Burying an apolar surface is favorable, but stripping water from a polar group is costly unless the group finds a new partner. A binder faced both facts at this site on the control of competence regulator ComK (YlbF/YmcA) from unclassified Lachnospiraceae, where helices display hydrophobic side chains among amides and charges.

Target sequence: MTDLTSMSNQVVEAIRNTPEYAEFIRLLNKLREDPELYRRVDEMRDKNFLIQQGDIGDPYDMMDALTNEYEDVINNKSVGEFINAEVALCRMIHEFNRNVTAGLEIE

Starting minibinder, 92 residues: QSSYRSYYQPRMQFPRYSFNYSLLKGVRYIVRRRNRGSSDPLSEEIEELMEKLIENADEFDYQDVVEFYNKVKESGGDKKKIIRLMRELLEQ

Backbone model:
């Protein structure tokens, strides 16, 4: 167990040293320079998380309401850059997870 | 309702699911509603393409996923148009 913990910490440090992580942090900090926009992005992300959980109402109606309420945020260039950086980092983490599960051969 | 996310769920300092995933899941709900009870070949193809889109959610540019979402909302029940939109996004 301690060996897995040590290896996990090494994976975290490896991720921290990627250009994907650096770009995500850079864009997050840039977004924080506009506190009202940052607040609205954070609200949008929270509502999106609740929709993903699937325990509040009709997911389609909830997602439609979300995209209408946050249309200006969703179409904002700086927000789009930030979200793309988040997606790129997600892709990297999902690939790592997929490699681990494939390596265990339990599929 | 006293389950605080930070106390009772696995902590993720980074979002577990991207916004692309959320938008694509939203599309899946739209098409499943429109195709409820349907088992024709176009509906089956939509399901197959939808699963490929969700599996590859993080491979797409965010703005393209937003555009795709809006176009599916506007398409109504035109299954051939939806299939074309899905194929176009997958080819990016």
């Amino acid at each position: 167990m301690t060996d897995l913990t040590s290896m996990s910490n090494q994976v975290v440090e490896a991720i921290r040293n990627t250009p994907e992580y650096a770009e995500f942090i850079r864009l997050l900090n840039k977004l924080r320079e506009d506190p009202e926009l940052y607040r609205r992005v954070d609200e949008m992300r929270d509502k999106n998380f609740l929709i993903q959980q699937g325990d509040i109402g009709d997911p389609y109606d909830m997602m439609d309401a979300l995209t209408n309420e946050y249309e200006d945020v969703i179409n904002n260039k700086s927000v789009g850059e930030f979200i793309n950086a988040e997606v790129a980092l997600c892709r990297m983490i999902h690939e790592f997870n997929r490699n681990v599960t494939a390596g265990l051969e339990i599929e | 309702q006293s389950s605080y996310r930070s106390y009772y769920q696995p902590r993720m300092q980074f979002p577990r699911y991207s916004f692309n995933y959320s938008l694509l899941k939203g599309v899946r709900y739209i098409v499943r509603r429109r195709n409820r009870g349907s088992s024709d070949p176009l509906s089956e193809e939509i399901e197959e393409l939808m699963e490929k889109l969700i599996e590859n959610a993080d491979e797409f540019d965010y703005q393209d996923v937003v555009e795709f979402y809006n176009k599916v909302k506007e398409s109504g029940g035109d299954k051939k148009k939806i299939i074309r939109l899905m194929r176009e996004l997958l080819e990016q």

All structures and outcomes here were predicted by computation, and none was checked by experiment. Each variant was made from the template, meaning the best design up to that point, and every substitution was in the binder.

## Variant 1: N20H and Y62F

N20, in helix 1, lay against target V87. Y62, in helix 3, met target G80 and I83, and its backbone hydrogen-bonded to target N84. The binder with both substitutions was a stronger predicted hit and became the template.

The pose shifted. H20 added target I83 and a hydrogen bond to N84, while F62 kept the earlier contacts and reached target I74. The new polar pairing, the more apolar ring at 62, or both may have helped.

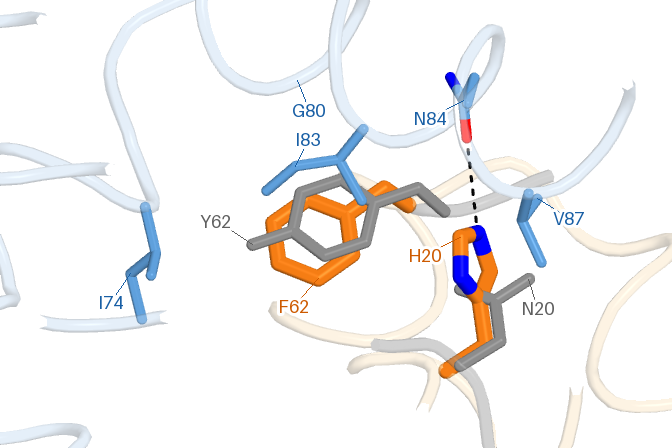
Y62F and N20H beside target I74, G80, I83, N84 and V87, with old side chains gray, new ones orange and target residues blue. Each close-up shows one of several predicted models, with close polar atoms joined by dashes; the description keeps to bonds found in a majority of the models.

## Variant 2: Y17H and K73Y

Loop residue Y17 rested on target F49 and Q52, its backbone bonded to N48. K73, in helix 3, formed a salt bridge with target D64. Once both substitutions were introduced, the modelled interaction weakened sharply, and they were discarded.

H17 preserved the tyrosine's contacts, but Y73 only grazed target D64. The lost charge pair was a likely cause, although the smaller ring at 17 may have contributed.

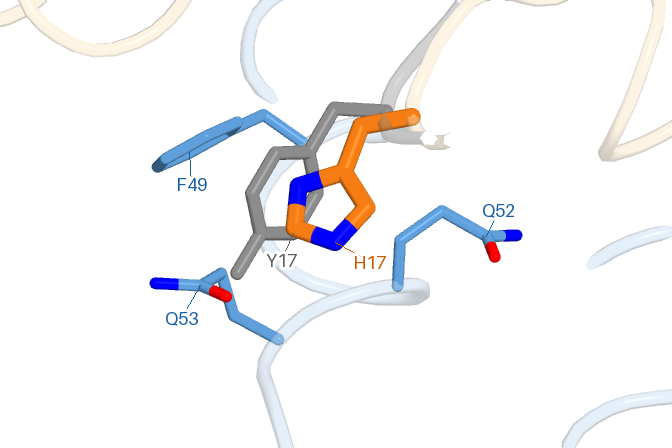
Y17H with target F49, Q52 and Q53.

## Variant 3: Y69F

Y69, in helix 3, leaned on target T67. Removing its hydroxyl improved predicted affinity, and Y69F was carried forward.

F69 settled against target Y60, M63 and D64, and binder L23 also reached target M63. With no hydroxyl needing water or a partner, the ring probably fitted better beside the aromatic and methionine side chains.

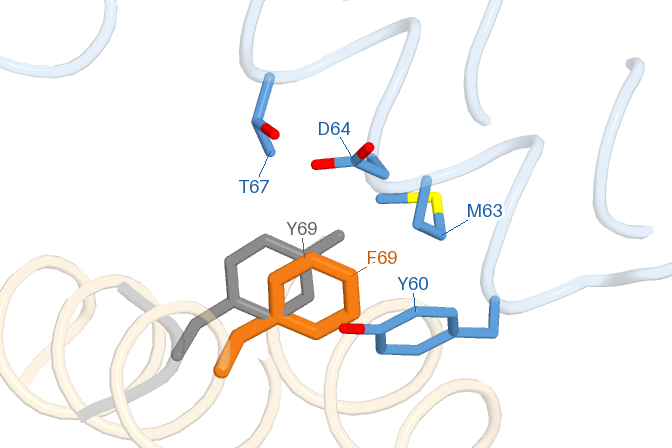
Y69F with target Y60, M63, D64 and T67.

## Variant 4: F14N and S22G

Loop residue F14 only brushed target C90. S22, in helix 1, hydrogen-bonded to target N48 and Q52 and touched M63. Against the template, this variant was computed to be stronger, and both substitutions were kept.

N14 lay against target H94, while G22 lost the hydrogen bonds and scarcely met target Q52 and M63. Replacing a poorly buried phenyl ring may have helped, or the serine's bonds may not have repaid their desolvation cost.

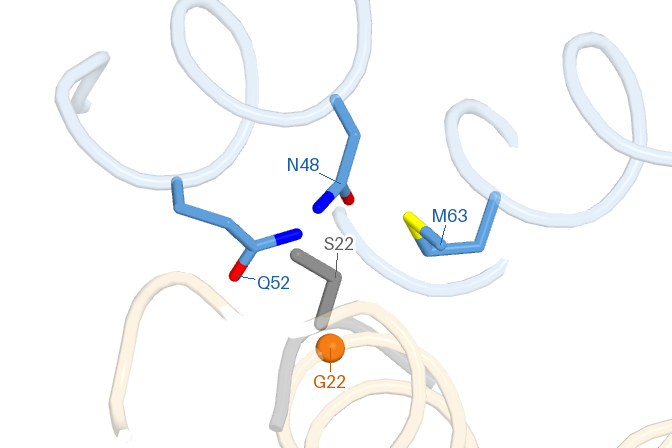
S22G with target N48, Q52 and M63.

## Variant 5: D58E

Binder D58, in helix 2, touched target V87 and formed a salt bridge with target R91. With D58E applied, binding was expected to persist essentially unchanged, so the template stayed.

The longer glutamate touched both residues but lost the bridge, suggesting that this charge pair contributed little.

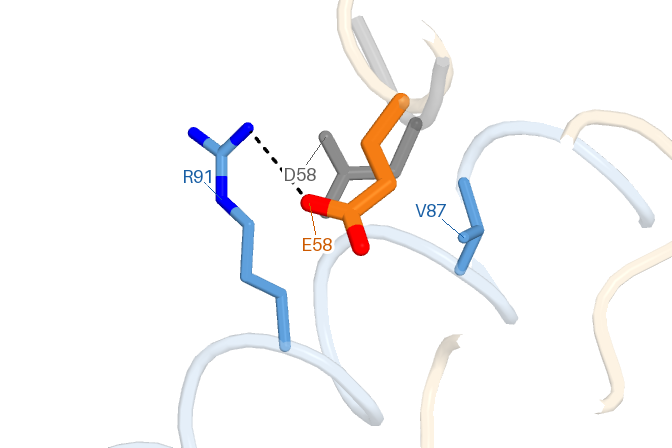
D58E with target V87 and R91.

## Variant 6: R5F and R11T

In the binder's N-terminal loop, R5 had no steady partner. R11 formed salt bridges with target D42 and D46 and lay against F49 and the like-charged R45. The doubly substituted binder was a comparable predicted hit and was not adopted.

F5 skimmed target F24, and T11 retained only target F49. Relief of repulsion may have offset the lost bridges.

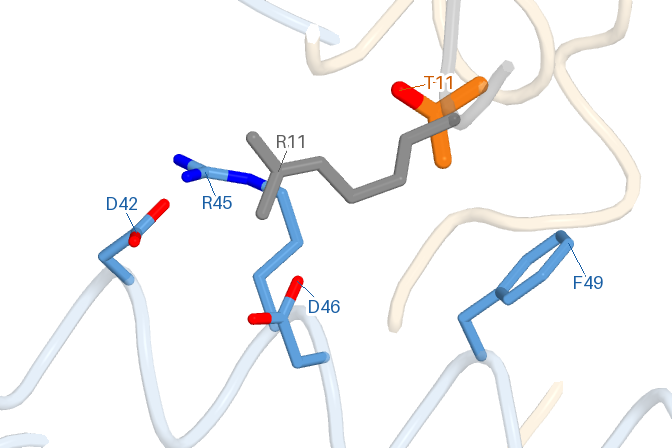
R11T with target D42, R45, D46 and F49.

## Variant 7: N14P and I30L

Loop residue N14 touched target H94, and I30, in helix 1, touched target Y60. Once the pair was introduced, the modelled interaction remained much the same, and the template stood.

P14 had no steady contact, whereas L30 still met target Y60. The asparagine's contact appeared dispensable, and leucine seemed an adequate replacement for its isomer.

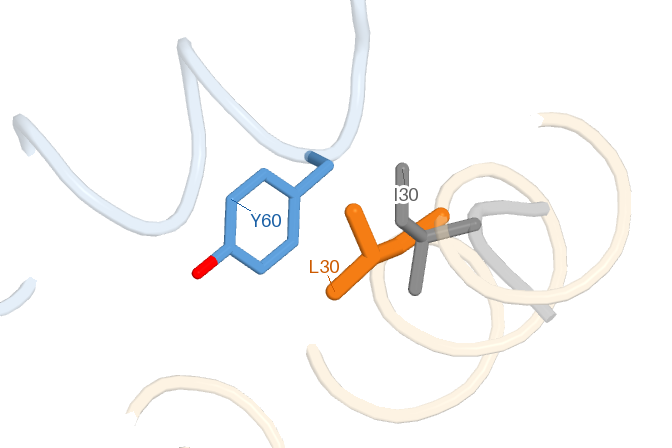
I30L with target Y60.

## Variant 8: Y29W

Y29, in helix 1, lay against target D58 and P59. Tryptophan left predicted affinity about where it was and was not retained.

W29 met the same residues, so the larger ring apparently found nothing more to bury.

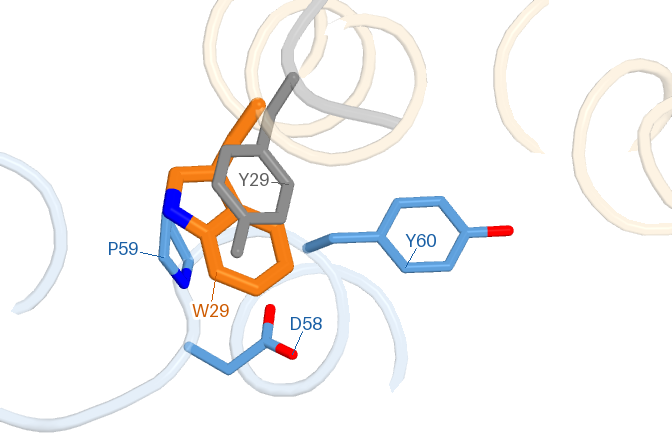
Y29W with target D58, P59 and Y60.

## Variant 9: P10N and F69Y

Loop residue P10 grazed target F49, while F69 sat against target Y60, M63 and D64. With both substitutions applied, binding was expected to weaken, and neither was kept.

N10 made fuller contact with target F49, but Y69 only brushed the phenylalanine's partners and target T67. Since removing this hydroxyl had helped on its own, its return was the likelier cause.

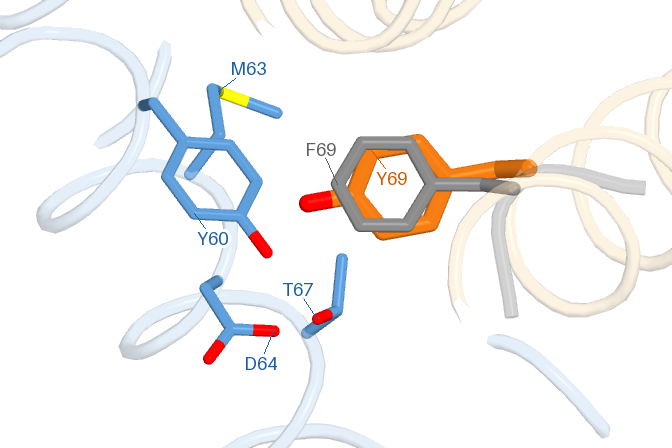
F69Y with target Y60, M63, D64 and T67.

## Variant 10: R11T

R11, which bridged to target D42 and D46 beside R45 and F49, was now changed alone. Against the template, the variant was predicted to be about equivalent, and arginine stayed.

T11 touched target E86 instead. Salt bridges made from a loop, close to a like charge, probably offered little net benefit.

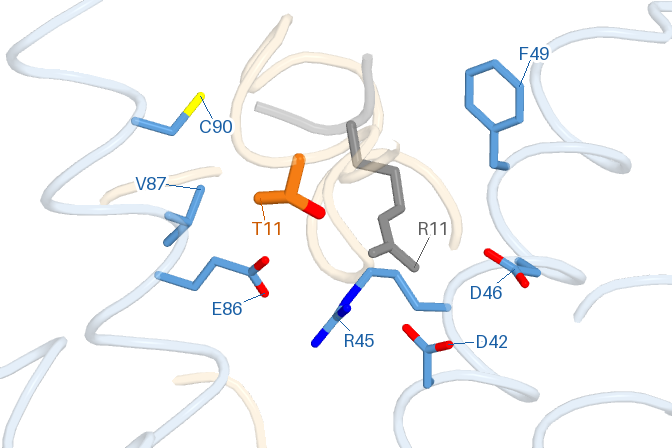
R11T with target D42, R45, D46, F49, E86, V87 and C90.

## Variant 11: M12F and H20F

Loop residue M12 lay along target E86, L89 and C90. H20 touched target I83 and V87 and hydrogen-bonded to N84. The binder with both phenylalanines was a far weaker predicted hit and was dropped.

F12 added target F24 to the methionine's contacts, but F20 retained only target V87, and neighboring binder F19 lost target I83. A phenyl ring cannot replace histidine's hydrogen bond, which plausibly explained the decline, though position 12 could not be excluded.

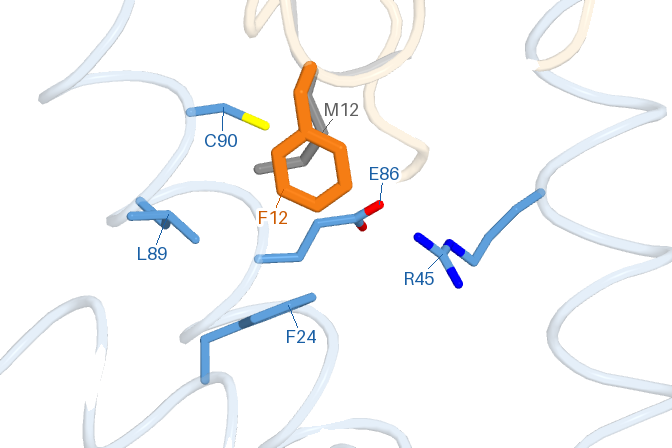
M12F with target F24, R45, E86, L89 and C90.

## Variant 12: M12L and Y29S

M12 contacted target E86, L89 and C90, and Y29 covered target D58 and P59. Once these substitutions were introduced, the modelled interaction strengthened, giving a new template.

L12 kept only target E86. S29 hydrogen-bonded to target D58 while still touching P59, and binder R33 gained a salt bridge with target D61. A small donor may have suited this acidic edge better than a large ring, but its effect was not separated from that of M12L.

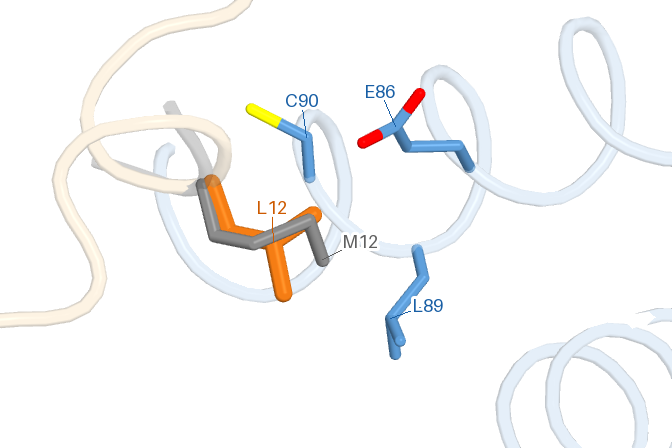
M12L with target E86, L89 and C90.

## Variant 13: N14L and F62I

N14 now only skimmed target C90 and H94. F62 lay across target I74, G80 and I83. Together the substitutions lowered predicted affinity and were rejected.

L14 hardly reached target H94. I62 kept the backbone bond to target N84 but lost I74, suggesting that a short, branched side chain could not span the patch. An exposed leucine at 14 may also have been costly.

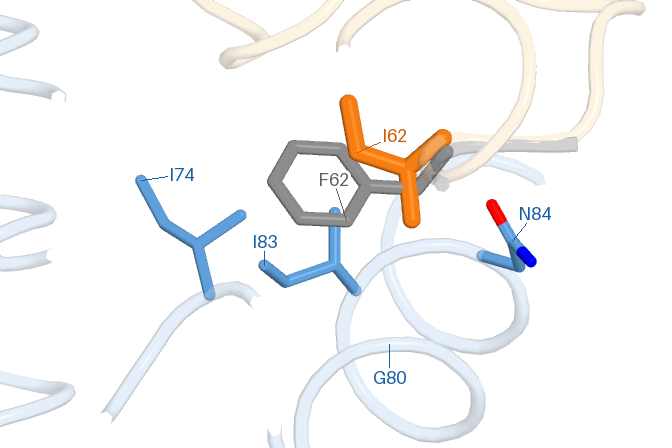
F62I with target I74, G80, I83 and N84.

## Variant 14: Y8K and P10A

In the N-terminal loop, Y8 lacked a steady partner and P10 rested on target F49. With both replaced, binding was expected to stay much as it was, and the template was retained.

K8 formed a salt bridge with target D42, and A10 still met target F49. Another charge pair from this loop seemed to add little, perhaps because water competed for it.

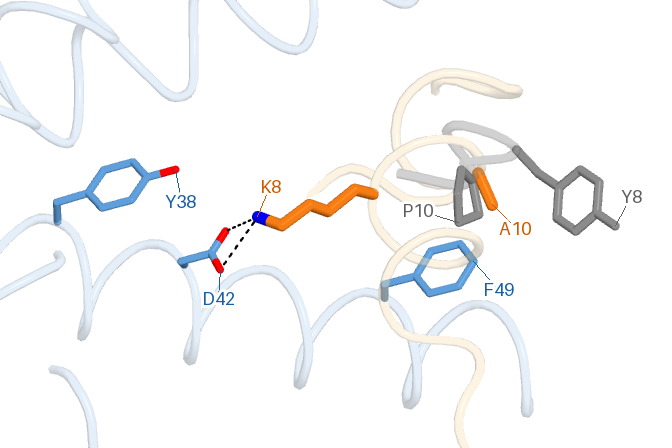
P10A and Y8K with target Y38, D42 and F49.

## Variant 15: Y8K and F19L

Y8 made no lasting contact, whereas F19, in helix 1, sat among target M44, R45, N48 and I83. Against the template, the pair was computed to be roughly equivalent and was set aside.

This time K8 found no partner. L19 kept all but target R45, so a smaller hydrophobic side chain appeared sufficient.

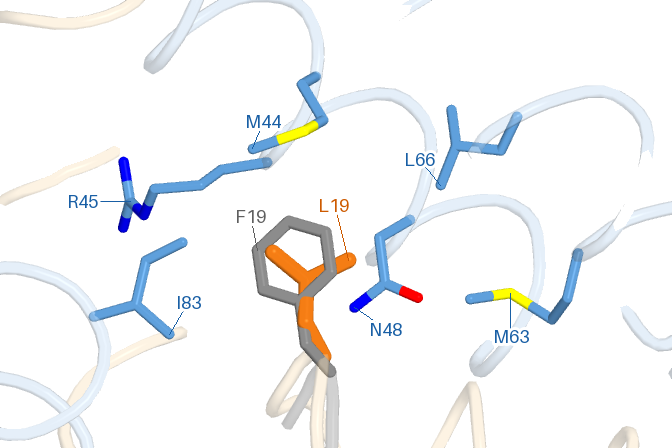
F19L with target M44, R45, N48, M63, L66 and I83.

## Variant 16: I30L and N70R

I30 touched target Y60, while N70, in helix 3, had no stable contact. The binder with both substitutions was a comparable predicted hit and did not replace the template.

L30 again met target Y60, and R70 hydrogen-bonded to target N75. Immobilizing a long, flexible side chain may have cost about as much as the bond returned.

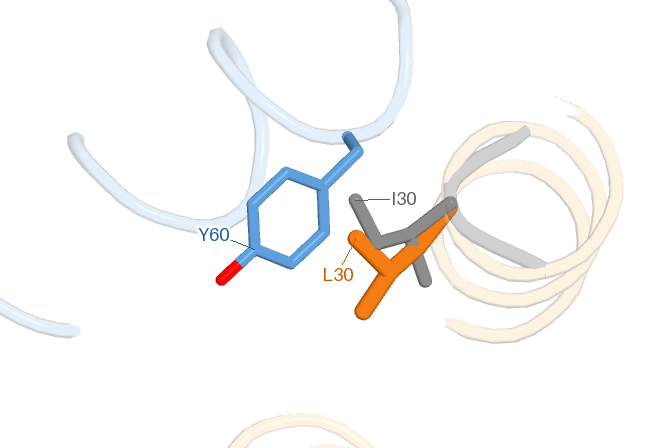
I30L beside target Y60.

## Variant 17: Y4H and R11K

Loop residue Y4 had no steady partner, and R11 paired with target D42 and D46. Once the substitutions were introduced, the modelled interaction was little altered, and neither was adopted.

H4 remained unengaged. K11 lost target D42 but still bridged to D46 beside R45 and F49, consistent with a tolerant position.

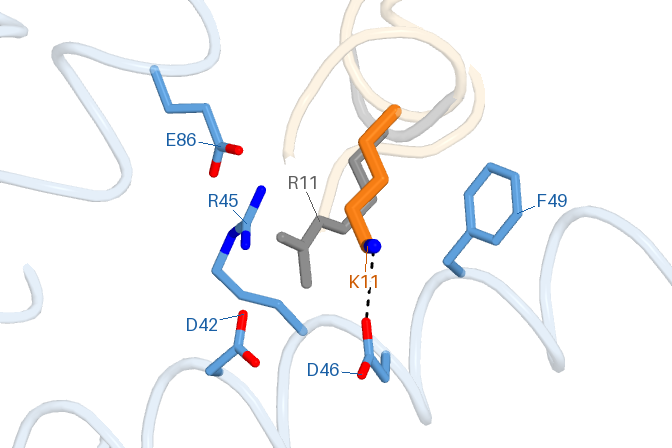
R11K with target D42, R45, D46, F49 and E86.

## Variant 18: K25F and K73W

K25, in helix 1, hydrogen-bonded to target Q52, and K73 paired with target D64. Exchanging both lysines for aromatics weakened predicted affinity, so the template stood.

F25 only brushed target Q52 and P59. W73 lay against target Y60 but gave up the salt bridge. Both variants that removed K73 fared poorly, which implicated that bridge, although each carried a second substitution.

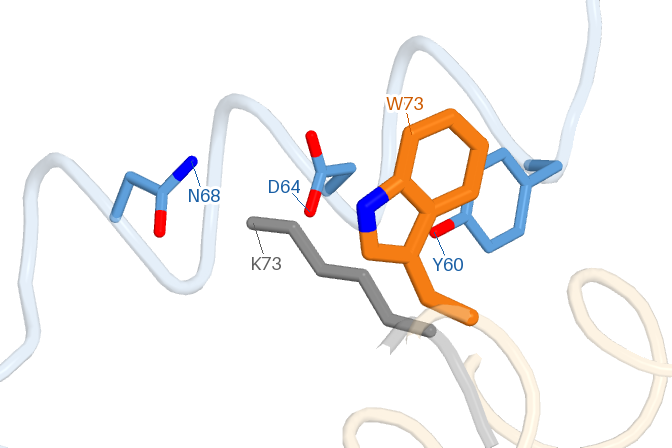
K73W with target Y60, D64 and N68.

## The resulting binder

The best design was variant 12, predicted to be far better than the start, with a confidently modelled interface. It carried M12L, F14N, N20H, S22G, Y29S, Y62F and Y69F.

Final sequence: QSSYRSYYQPRLQNPRYSFHYGLLKGVRSIVRRRNRGSSDPLSEEIEELMEKLIENADEFDFQDVVEFFNKVKESGGDKKKIIRLMRELLEQ

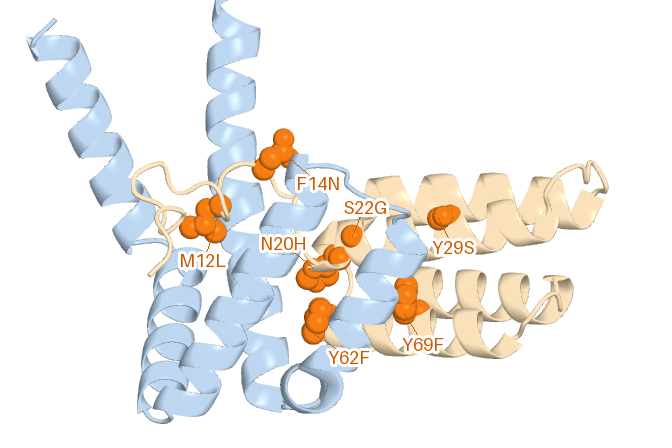
The whole final complex, with the target pale blue, the binder pale orange and side chains that differ from the start as orange spheres.

The predictions favored an interface carried by binder helices 1 and 3. Phenylalanine at 69, against target Y60 and M63, had the clearest support, being the only gain isolated by a single substitution. Paired substitutions pointed to phenylalanine at 62 to span target I74, G80 and I83, histidine at 20 to bond with target N84, a small donor at 29 beside target D58, and a positive charge at 73 opposite target D64.

Binder positions 19 and 30 made apolar contacts that leucine appeared able to supply. Salt bridges from binder positions 8, 11 and 58 made little predicted difference. The predictions argued against a hydroxyl on the ring at 69 and, less certainly, against a shorter side chain at 62 or bulky aromatics in place of the histidine at 20 and the lysines at 25 and 73.